A tryptophan in a loop is the most distinctive residue of this site on the Intracellular proteinase inhibitor BsuPI domain-containing protein from Candidatus Uhrbacteria. Its broad indole ring offers both a nonpolar face and a hydrogen-bond donor.

Target sequence: MHKTIGIAATLGMLVLMGAGCTTGNTVSADITVPPTVEEGADFPILVRVTNNYAEAKNLKSIKFDSDIFKGLYMNDSVPEEDDWNSAADGSYTSFYDQLVVSPGSSRDVTLNMNALWEGDYLGNMEICFEGVEPCLLETTSVRVTAAQ

The starting design was a 63-residue minibinder: QILSERSKKSLEKLERVFRKEAEEKKEKGKKVSERFIQQLEFLAKDQGYQEEFKEFLKEYLKQ

Computed backbone of the complex, before any changes:
Amino acid sequence: MHKTIGIAATLGMLVLMGAGCTTGNTVSADITVPPTVEEGADFPILVRVTNNYAEAKNLKSIKFDSDIFKGLYMNDSVPEEDDWNSAADGSYTSFYDQLVVSPGSSRDVTLNMNALWEGDYLGNMEICFEGVEPCLLETTSVRVTAAQ
Amino acid sequence: QILSERSKKSLEKLERVFRKEAEEKKEKGKKVSERFIQQLEFLAKDQGYQEEFKEFLKEYLKQ
């Protein structure tokens, strides 16, 4: 016990402060979507964001590029959008005020969608945190099949 | 206005989507949001019947 405790305490502090595992003070996002939905169906896109900083970070926005949004529409967002932008190029952005993600924690945003037209909708979603650059880019796809 | 059969069916679907939302909001004493209208107008533009959809909205909102 004596030799193990002394060695482990010293090495443990230095090893635990080892830069390799913590050099990525970062944010991340994981997008979950059904790979296939029927035309006319409602479906969720779950965006789980994670804050690996030691301080709180605010999720600012989630953007769909136009290639994703051209056959879908959004019923709502939970938490609710505080603002939005429907750009001339067909991209769509949800904005959030004070959507706080605690240090070391994750938070979910559910985008409740509807599949309007048959097709394959593949493109990027951009997820931005306030004061964190660059924004996250996540490729997302939904295949909409004809209704039976 | 002369639309292909495919475009006509697509427009009719978009009109049904709007009517459903508008009726649901009306039952709750609310208006259809500007966000929703703009989403549908963009979709109509992308599908090539933006003017037809704007005319539908104009006629619907007169009622």

The binder's first helix lay against the target's Glu39, Leu116 and Trp117, and its second ran from Trp117 past Tyr73 to Trp84. All structures and effects here were computed, not measured, by comparing predicted interfaces. Each variant was built on the template, the best design up to that point, and judged against it.

## Variant 1: positions 10 and 13

Ser10Asp + Lys13Met altered the first helix. Ser10 grazed the target's Trp117, while Lys13 formed a salt bridge with Glu39, hydrogen-bonded to the Leu116 backbone and packed against Leu116 and Trp117. By the model, the variant was less likely to bind. No reliable pose emerged. Methionine cannot make lysine's polar contacts, a plausible cost, though the aspartate may have contributed.

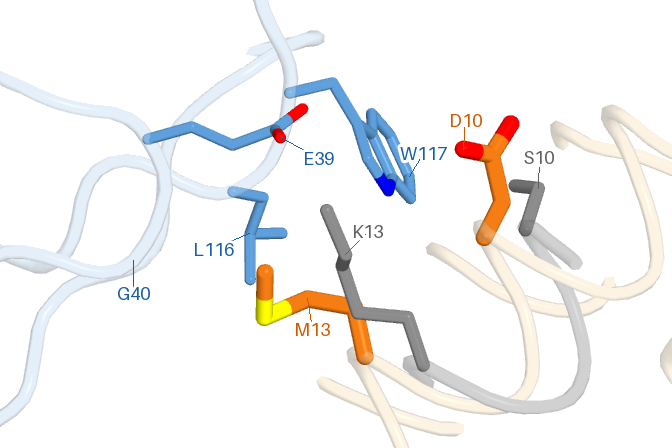
Lys13Met + Ser10Asp near Glu39, Leu116 and Trp117, with old side chains gray, new ones orange and target residues blue. Each close-up shows one of several predicted models, with close polar atoms joined by dashes; the text goes by what most predictions agree on, which may be fewer bonds.

## Variant 2: positions 17 and 35

In Val17Leu + Arg35Thr, the valine had rested on the target's Tyr73. The arginine had paired with Glu81, hydrogen-bonded to Tyr92 and the Met74 and Asn75 backbone, and lain against Trp84 and Tyr92. Binding became far less likely in the model, which could not place the binder confidently. Threonine is probably too short and uncharged for that network, but its effect was not isolated.

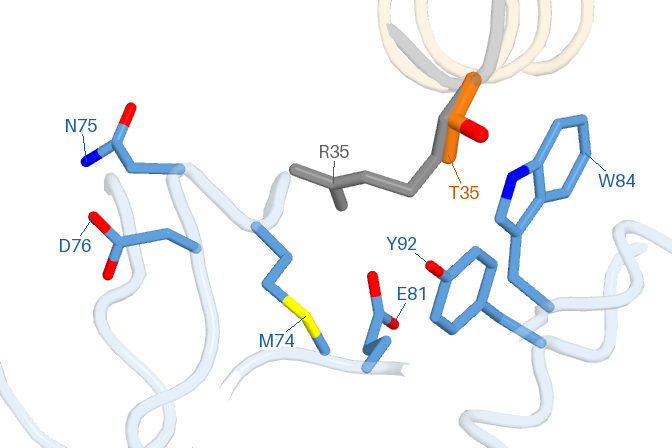
Arg35Thr, laid onto the earlier pose, near the target's Asn75, Glu81, Trp84 and Tyr92.

## Variant 3: positions 43 and 47

Leu43Phe + Gln47Leu replaced a leucine lying against the target's Lys70 and Trp117 and a glutamine that only brushed Trp117. The model judged this pair less likely to bind. Without a dependable pose, contacts could not explain why; a rigid ring may fit poorly at 43.

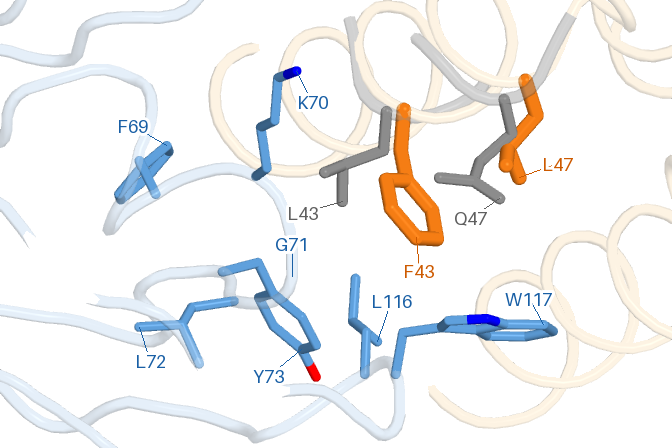
Leu43Phe + Gln47Leu near the target's Lys70, Leu116 and Trp117.

## Variant 4: position 36

Phe36Val exchanged a second-helix ring that packed against the target's Tyr73. The predicted likelihood of binding fell, and the pose became uncertain. Valine is hydrophobic too, so the loss probably reflected phenylalanine's reach and flat shape.

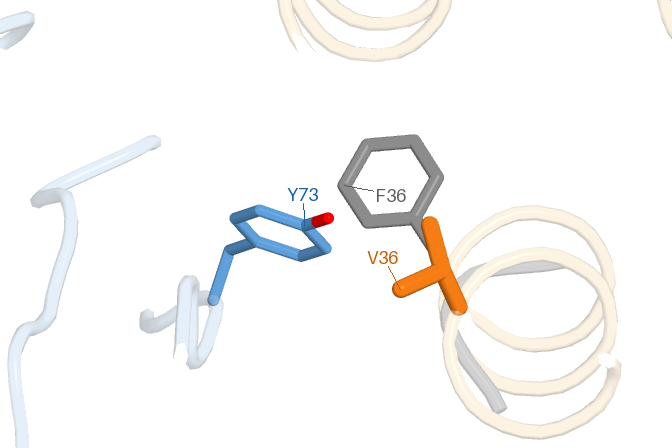
Phe36Val beside the target's Tyr73.

## Variant 5: positions 34 and 35

Glu34Leu + Arg35Glu changed neighbours that both touched the target's Trp84, the arginine also pairing with Glu81. This variant was less likely to bind, by the model, and had no trustworthy pose. Glutamate at 35 would face a like charge, although the leucine's share is unknown.

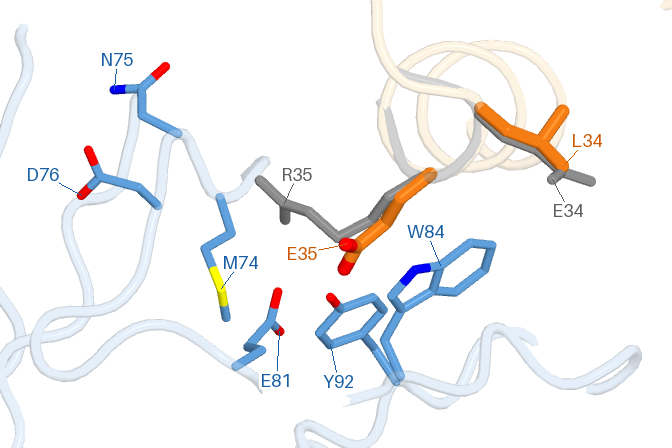
Arg35Glu + Glu34Leu, laid onto the earlier pose, near the target's Glu81, Trp84 and Tyr92.

## Variant 6: positions 40 and 45

Leu40Met + Lys45Met involved peripheral residues of the second helix: Leu40 had no consistent target contact, and Lys45 skimmed Ala88. The model found the variant more likely to bind, and it became the template.

Met40 packed against the target's Tyr73, while Met45 still only skimmed Ala88. The binder's Asp46 gained a salt bridge to Lys70, and its Gln39 lost contact with Phe69. Methionine's flexible reach toward Tyr73 may have helped, but neither edit was tested alone.

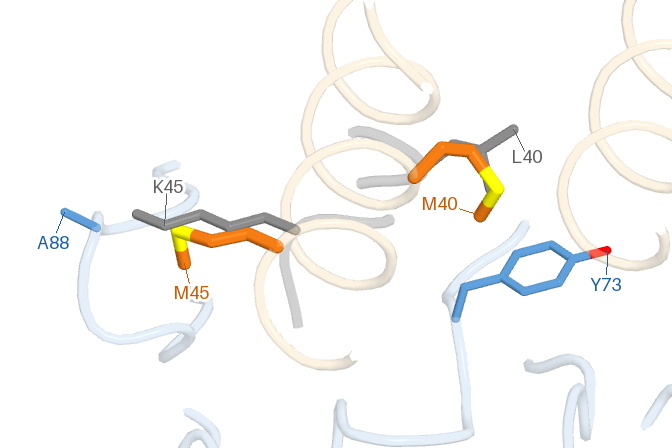
Leu40Met + Lys45Met with the target's Tyr73 and Ala88.

## Variant 7: position 13

Lys13Ile removed the amine that bonded to the target's Glu39 and Leu116 backbone, along with a chain lying against Trp117. Modelled binding was far less likely, with no convincing pose. Isoleucine can replace neither polar contact, which probably explains the drop.

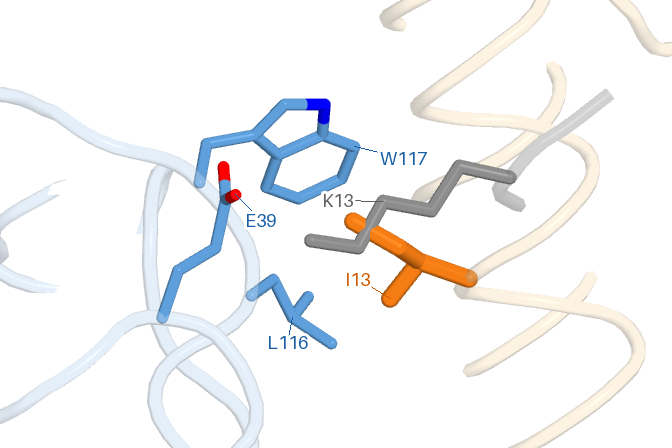
Lys13Ile near the target's Glu39, Leu116 and Trp117.

## Variant 8: position 13

Lys13Gln put a neutral amide in place of the same lysine, the partner of the target's Glu39. By the model, this made binding less likely. Gln13 kept the Leu116 backbone bond and both packed against and hydrogen-bonded to Trp117, which the binder's Ser10 now also contacted. The salt bridge was gone, suggesting that hydrogen bonds could not substitute for charge.

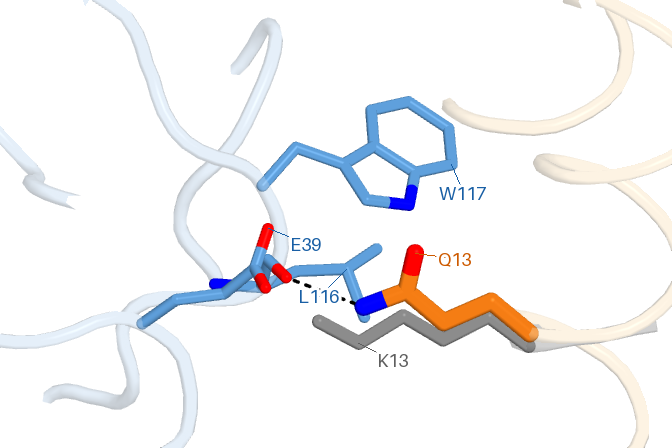
Lys13Gln among the target's Glu39, Leu116 and Trp117.

## Variant 9: positions 34 and 36

Glu34Leu + Phe36Met replaced residues resting on the target's Trp84 and Tyr73, respectively. The result was much less likely to bind, according to the model.

Leu34 made no lasting contact, while Met36 still reached Tyr73. The binder's Glu21 gained contacts with Tyr73 and its Phe42 with Asp89, but Lys13 lost its hold on Leu116. Such scattered changes suggest that the binder shifted, through either edit or both.

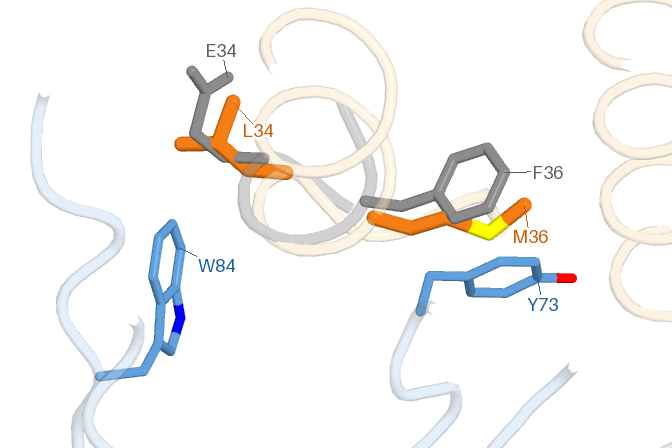
Phe36Met + Glu34Leu with the target's Tyr73 and Trp84.

## Variant 10: position 49

Tyr49Phe took the hydroxyl off a binder loop residue that scarcely met the target's Trp117. The model rated it about equally likely to bind, and the template stayed. Phe49 and Ser10 both settled against Trp117, so extra contact with this ring was evidently not enough.

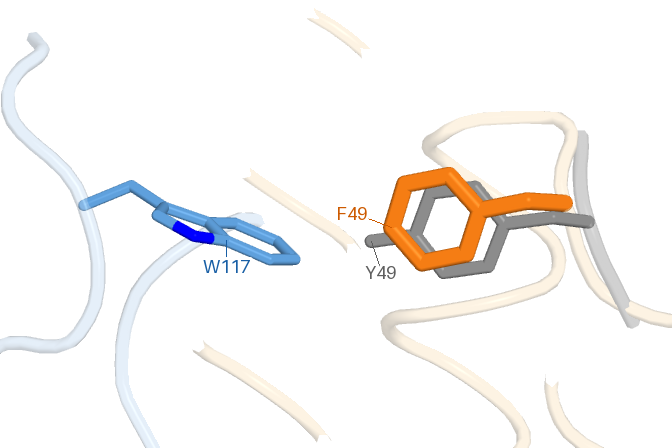
Tyr49Phe beside the target's Trp117.

## Variant 11: positions 34 and 36

Glu34Thr + Phe36His again changed the side chains lying on the target's Trp84 and Tyr73. Predicted chances of binding dropped sharply, and no firm pose was found. Histidine is smaller and more polar than phenylalanine, and threonine is a poor helix former; either could have mattered.

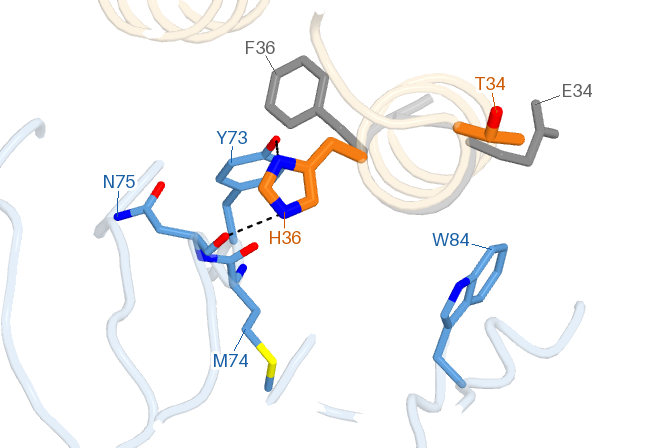
Phe36His + Glu34Thr near the target's Tyr73 and Trp84.

## Variant 12: position 43

Leu43Lys introduced a charge where leucine had packed against the target's Lys70, Leu116 and Trp117. This design was more likely to bind, by the model, and was carried forward as the template.

Lys43 stayed against Leu116 and Trp117 and hydrogen-bonded to the backbone of Phe69 and Leu72. Its hydrocarbon stem apparently did leucine's job while its amine reached backbone carbonyls. Elsewhere, the binder's Leu14, Gln38 and Gln39 gained packing, while Lys13 and Phe42 lost some and the Asp46 salt bridge disappeared.

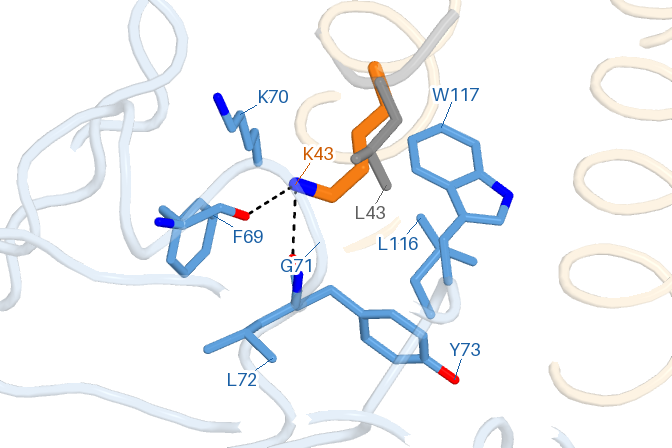
Leu43Lys among the target's Phe69, Leu72, Leu116 and Trp117.

## Variant 13: positions 35 and 43

Arg35Asn + Lys43Pro replaced the arginine paired with the target's Glu81 and the lysine bonded to the Phe69 and Leu72 backbone. The model considered binding far less likely and offered no credible pose. Both positive charges were lost, and proline tends to break helices, so several causes were possible.

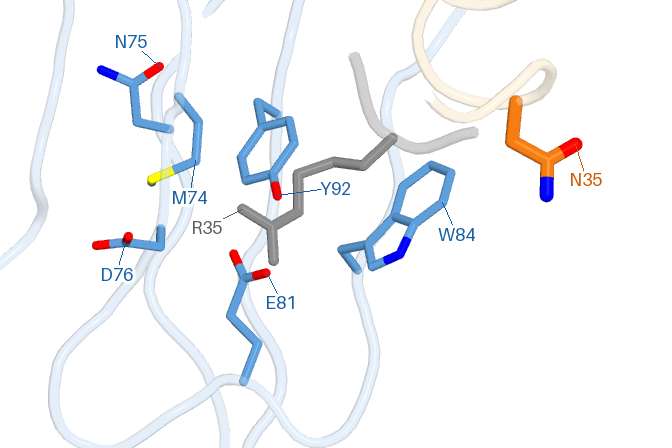
Arg35Asn, laid onto the earlier pose, near the target's Asn75, Glu81, Trp84 and Tyr92.

## Variant 14: position 10

Ser10Leu enlarged a residue in only glancing contact with the target's Trp117. It left the design less likely to bind, in the model's estimate. Leu10 did pack against the ring, so the contacts do not explain the loss.

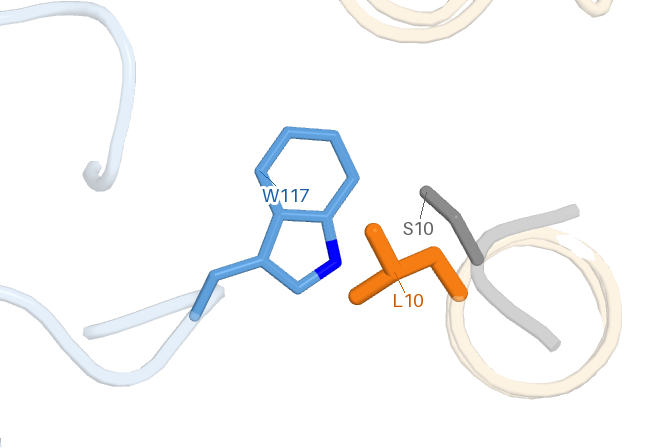
Ser10Leu beside the target's Trp117.

## Variant 15: positions 10 and 36

Ser10Glu + Phe36Trp enlarged both the serine at the edge of the target's Trp117 and the ring on Tyr73. Binding was predicted to be less likely.

Glu10 remained marginal and Trp36 still met Tyr73. The binder's Arg35 regained hydrogen bonds to Met74 and Tyr92, but its Val17, Glu34 and Gln39 lost packing on Leu116, Trp84 and Met74, respectively. The larger ring may have disturbed the fit, though the glutamate could share responsibility.

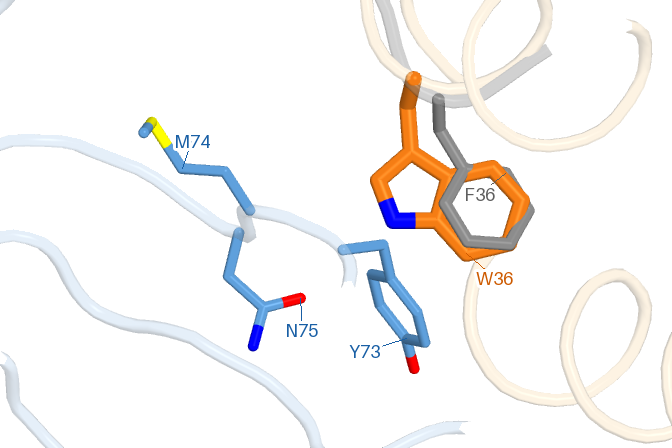
Phe36Trp near the target's Tyr73, Met74 and Asn75.

## Variant 16: position 13

Lys13Ile was tried on the newer template, where the lysine still bonded to the target's Glu39 and Leu116 backbone. By the model, it was less likely to bind. This time a pose held, with Ile13 and Ser10 against Trp117, but nonpolar contact apparently could not repay the lost polar bonds.

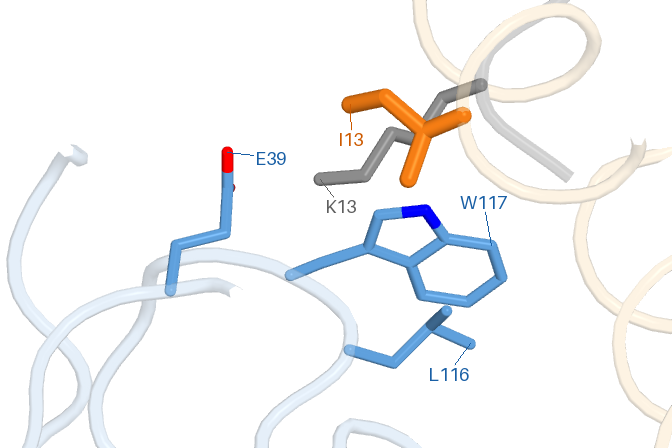
Lys13Ile with the target's Glu39, Leu116 and Trp117.

## Variant 17: position 39

Gln39Phe changed a second-helix glutamine nestled among the target's Phe69, Tyr73, Met74 and Tyr92 and hydrogen-bonded to the Met74 backbone. The modelled likelihood of binding fell steeply.

Phe39 kept much of the packing but lost Tyr73 and the hydrogen bond, and the binder's Lys43 came away from Trp117. Despite its aromatic lining, this pocket seems to need a polar partner for the backbone.

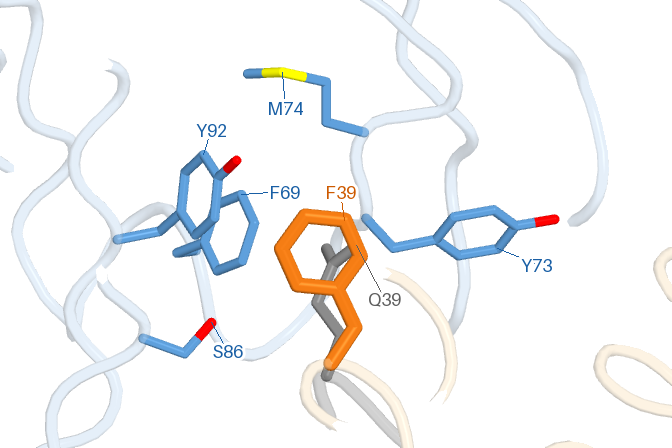
Gln39Phe among the target's Phe69, Tyr73, Met74 and Tyr92.

## Variant 18: position 40

Met40Trp placed an indole where methionine lay against the target's Tyr73. The model made this variant far less likely to bind and could not settle on a pose. A space that accepted leucine and methionine was probably too tight for tryptophan.

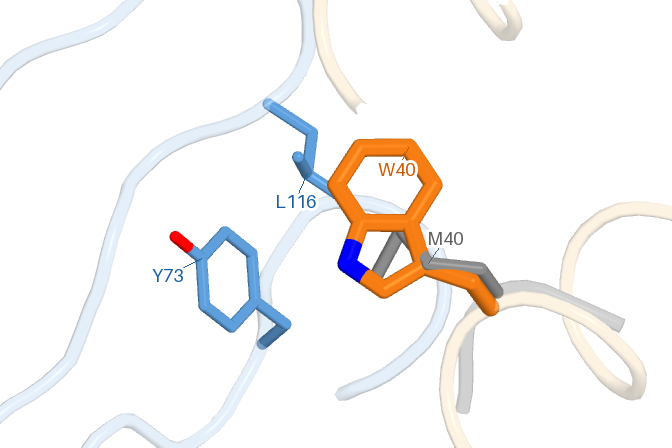
Met40Trp near the target's Tyr73 and Leu116.

## Variant 19: positions 17 and 35

Val17Ala + Arg35Lys altered a valine touching the target's Tyr73 and Leu116, and the arginine engaging Asn75, Glu81, Trp84 and Tyr92. The pair was more likely to bind, by the model, and both edits were kept.

Lys35 preserved the arginine's contacts, while Ala17 barely reached its neighbours. The binder's Leu14 switched from Leu116 to Trp117, and Ser10 packed against Trp117 and hydrogen-bonded to it through its own backbone. The smaller alanine may have let the first helix settle, but the credit cannot be divided.

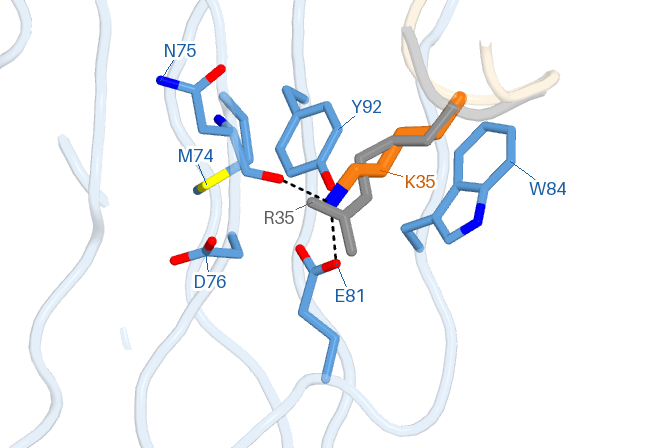
Arg35Lys among the target's Asn75, Glu81, Trp84 and Tyr92.

## What the target wants

The best design carried Val17Ala + Arg35Lys + Leu40Met + Leu43Lys + Lys45Met. By the model, it was far more likely to bind than the start, with a confidently predicted interface.

Its sequence was: QILSERSKKSLEKLERAFRKEAEEKKEKGKKVSEKFIQQMEFKAMDQGYQEEFKEFLKEYLKQ

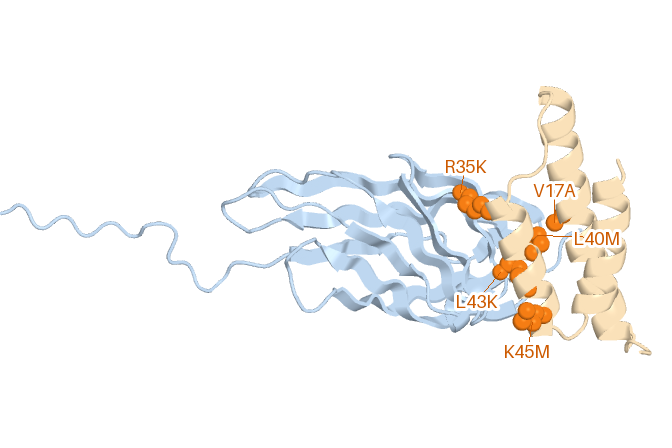
The final complex, with the target pale blue, the binder pale orange and side chains that differ from the start as orange spheres.

The predictions favored long, positive side chains at three binder positions: 13, facing the target's Glu39; 35, reaching past Trp84 and Tyr92 to Glu81; and 43, running along Trp117 to the backbone of Phe69, Lys70 and Leu72. Between them, they favored glutamine at 39 for the Met74 backbone, and phenylalanine at 36 and methionine at 40 against Tyr73. Small residues suited 10 and possibly 17. The binder's Leu14 and Gln47 added packing on Trp117, and its Gln38 and Phe42 covered the stretch from Trp84 to Ala88.

The predictions disfavored neutral residues at 13, phenylalanine at 39 and tryptophan at 40. Short or acidic residues at 35 also fared poorly, though always alongside another edit. Extra nonpolar contact with Trp117 did not make up for a lost salt bridge.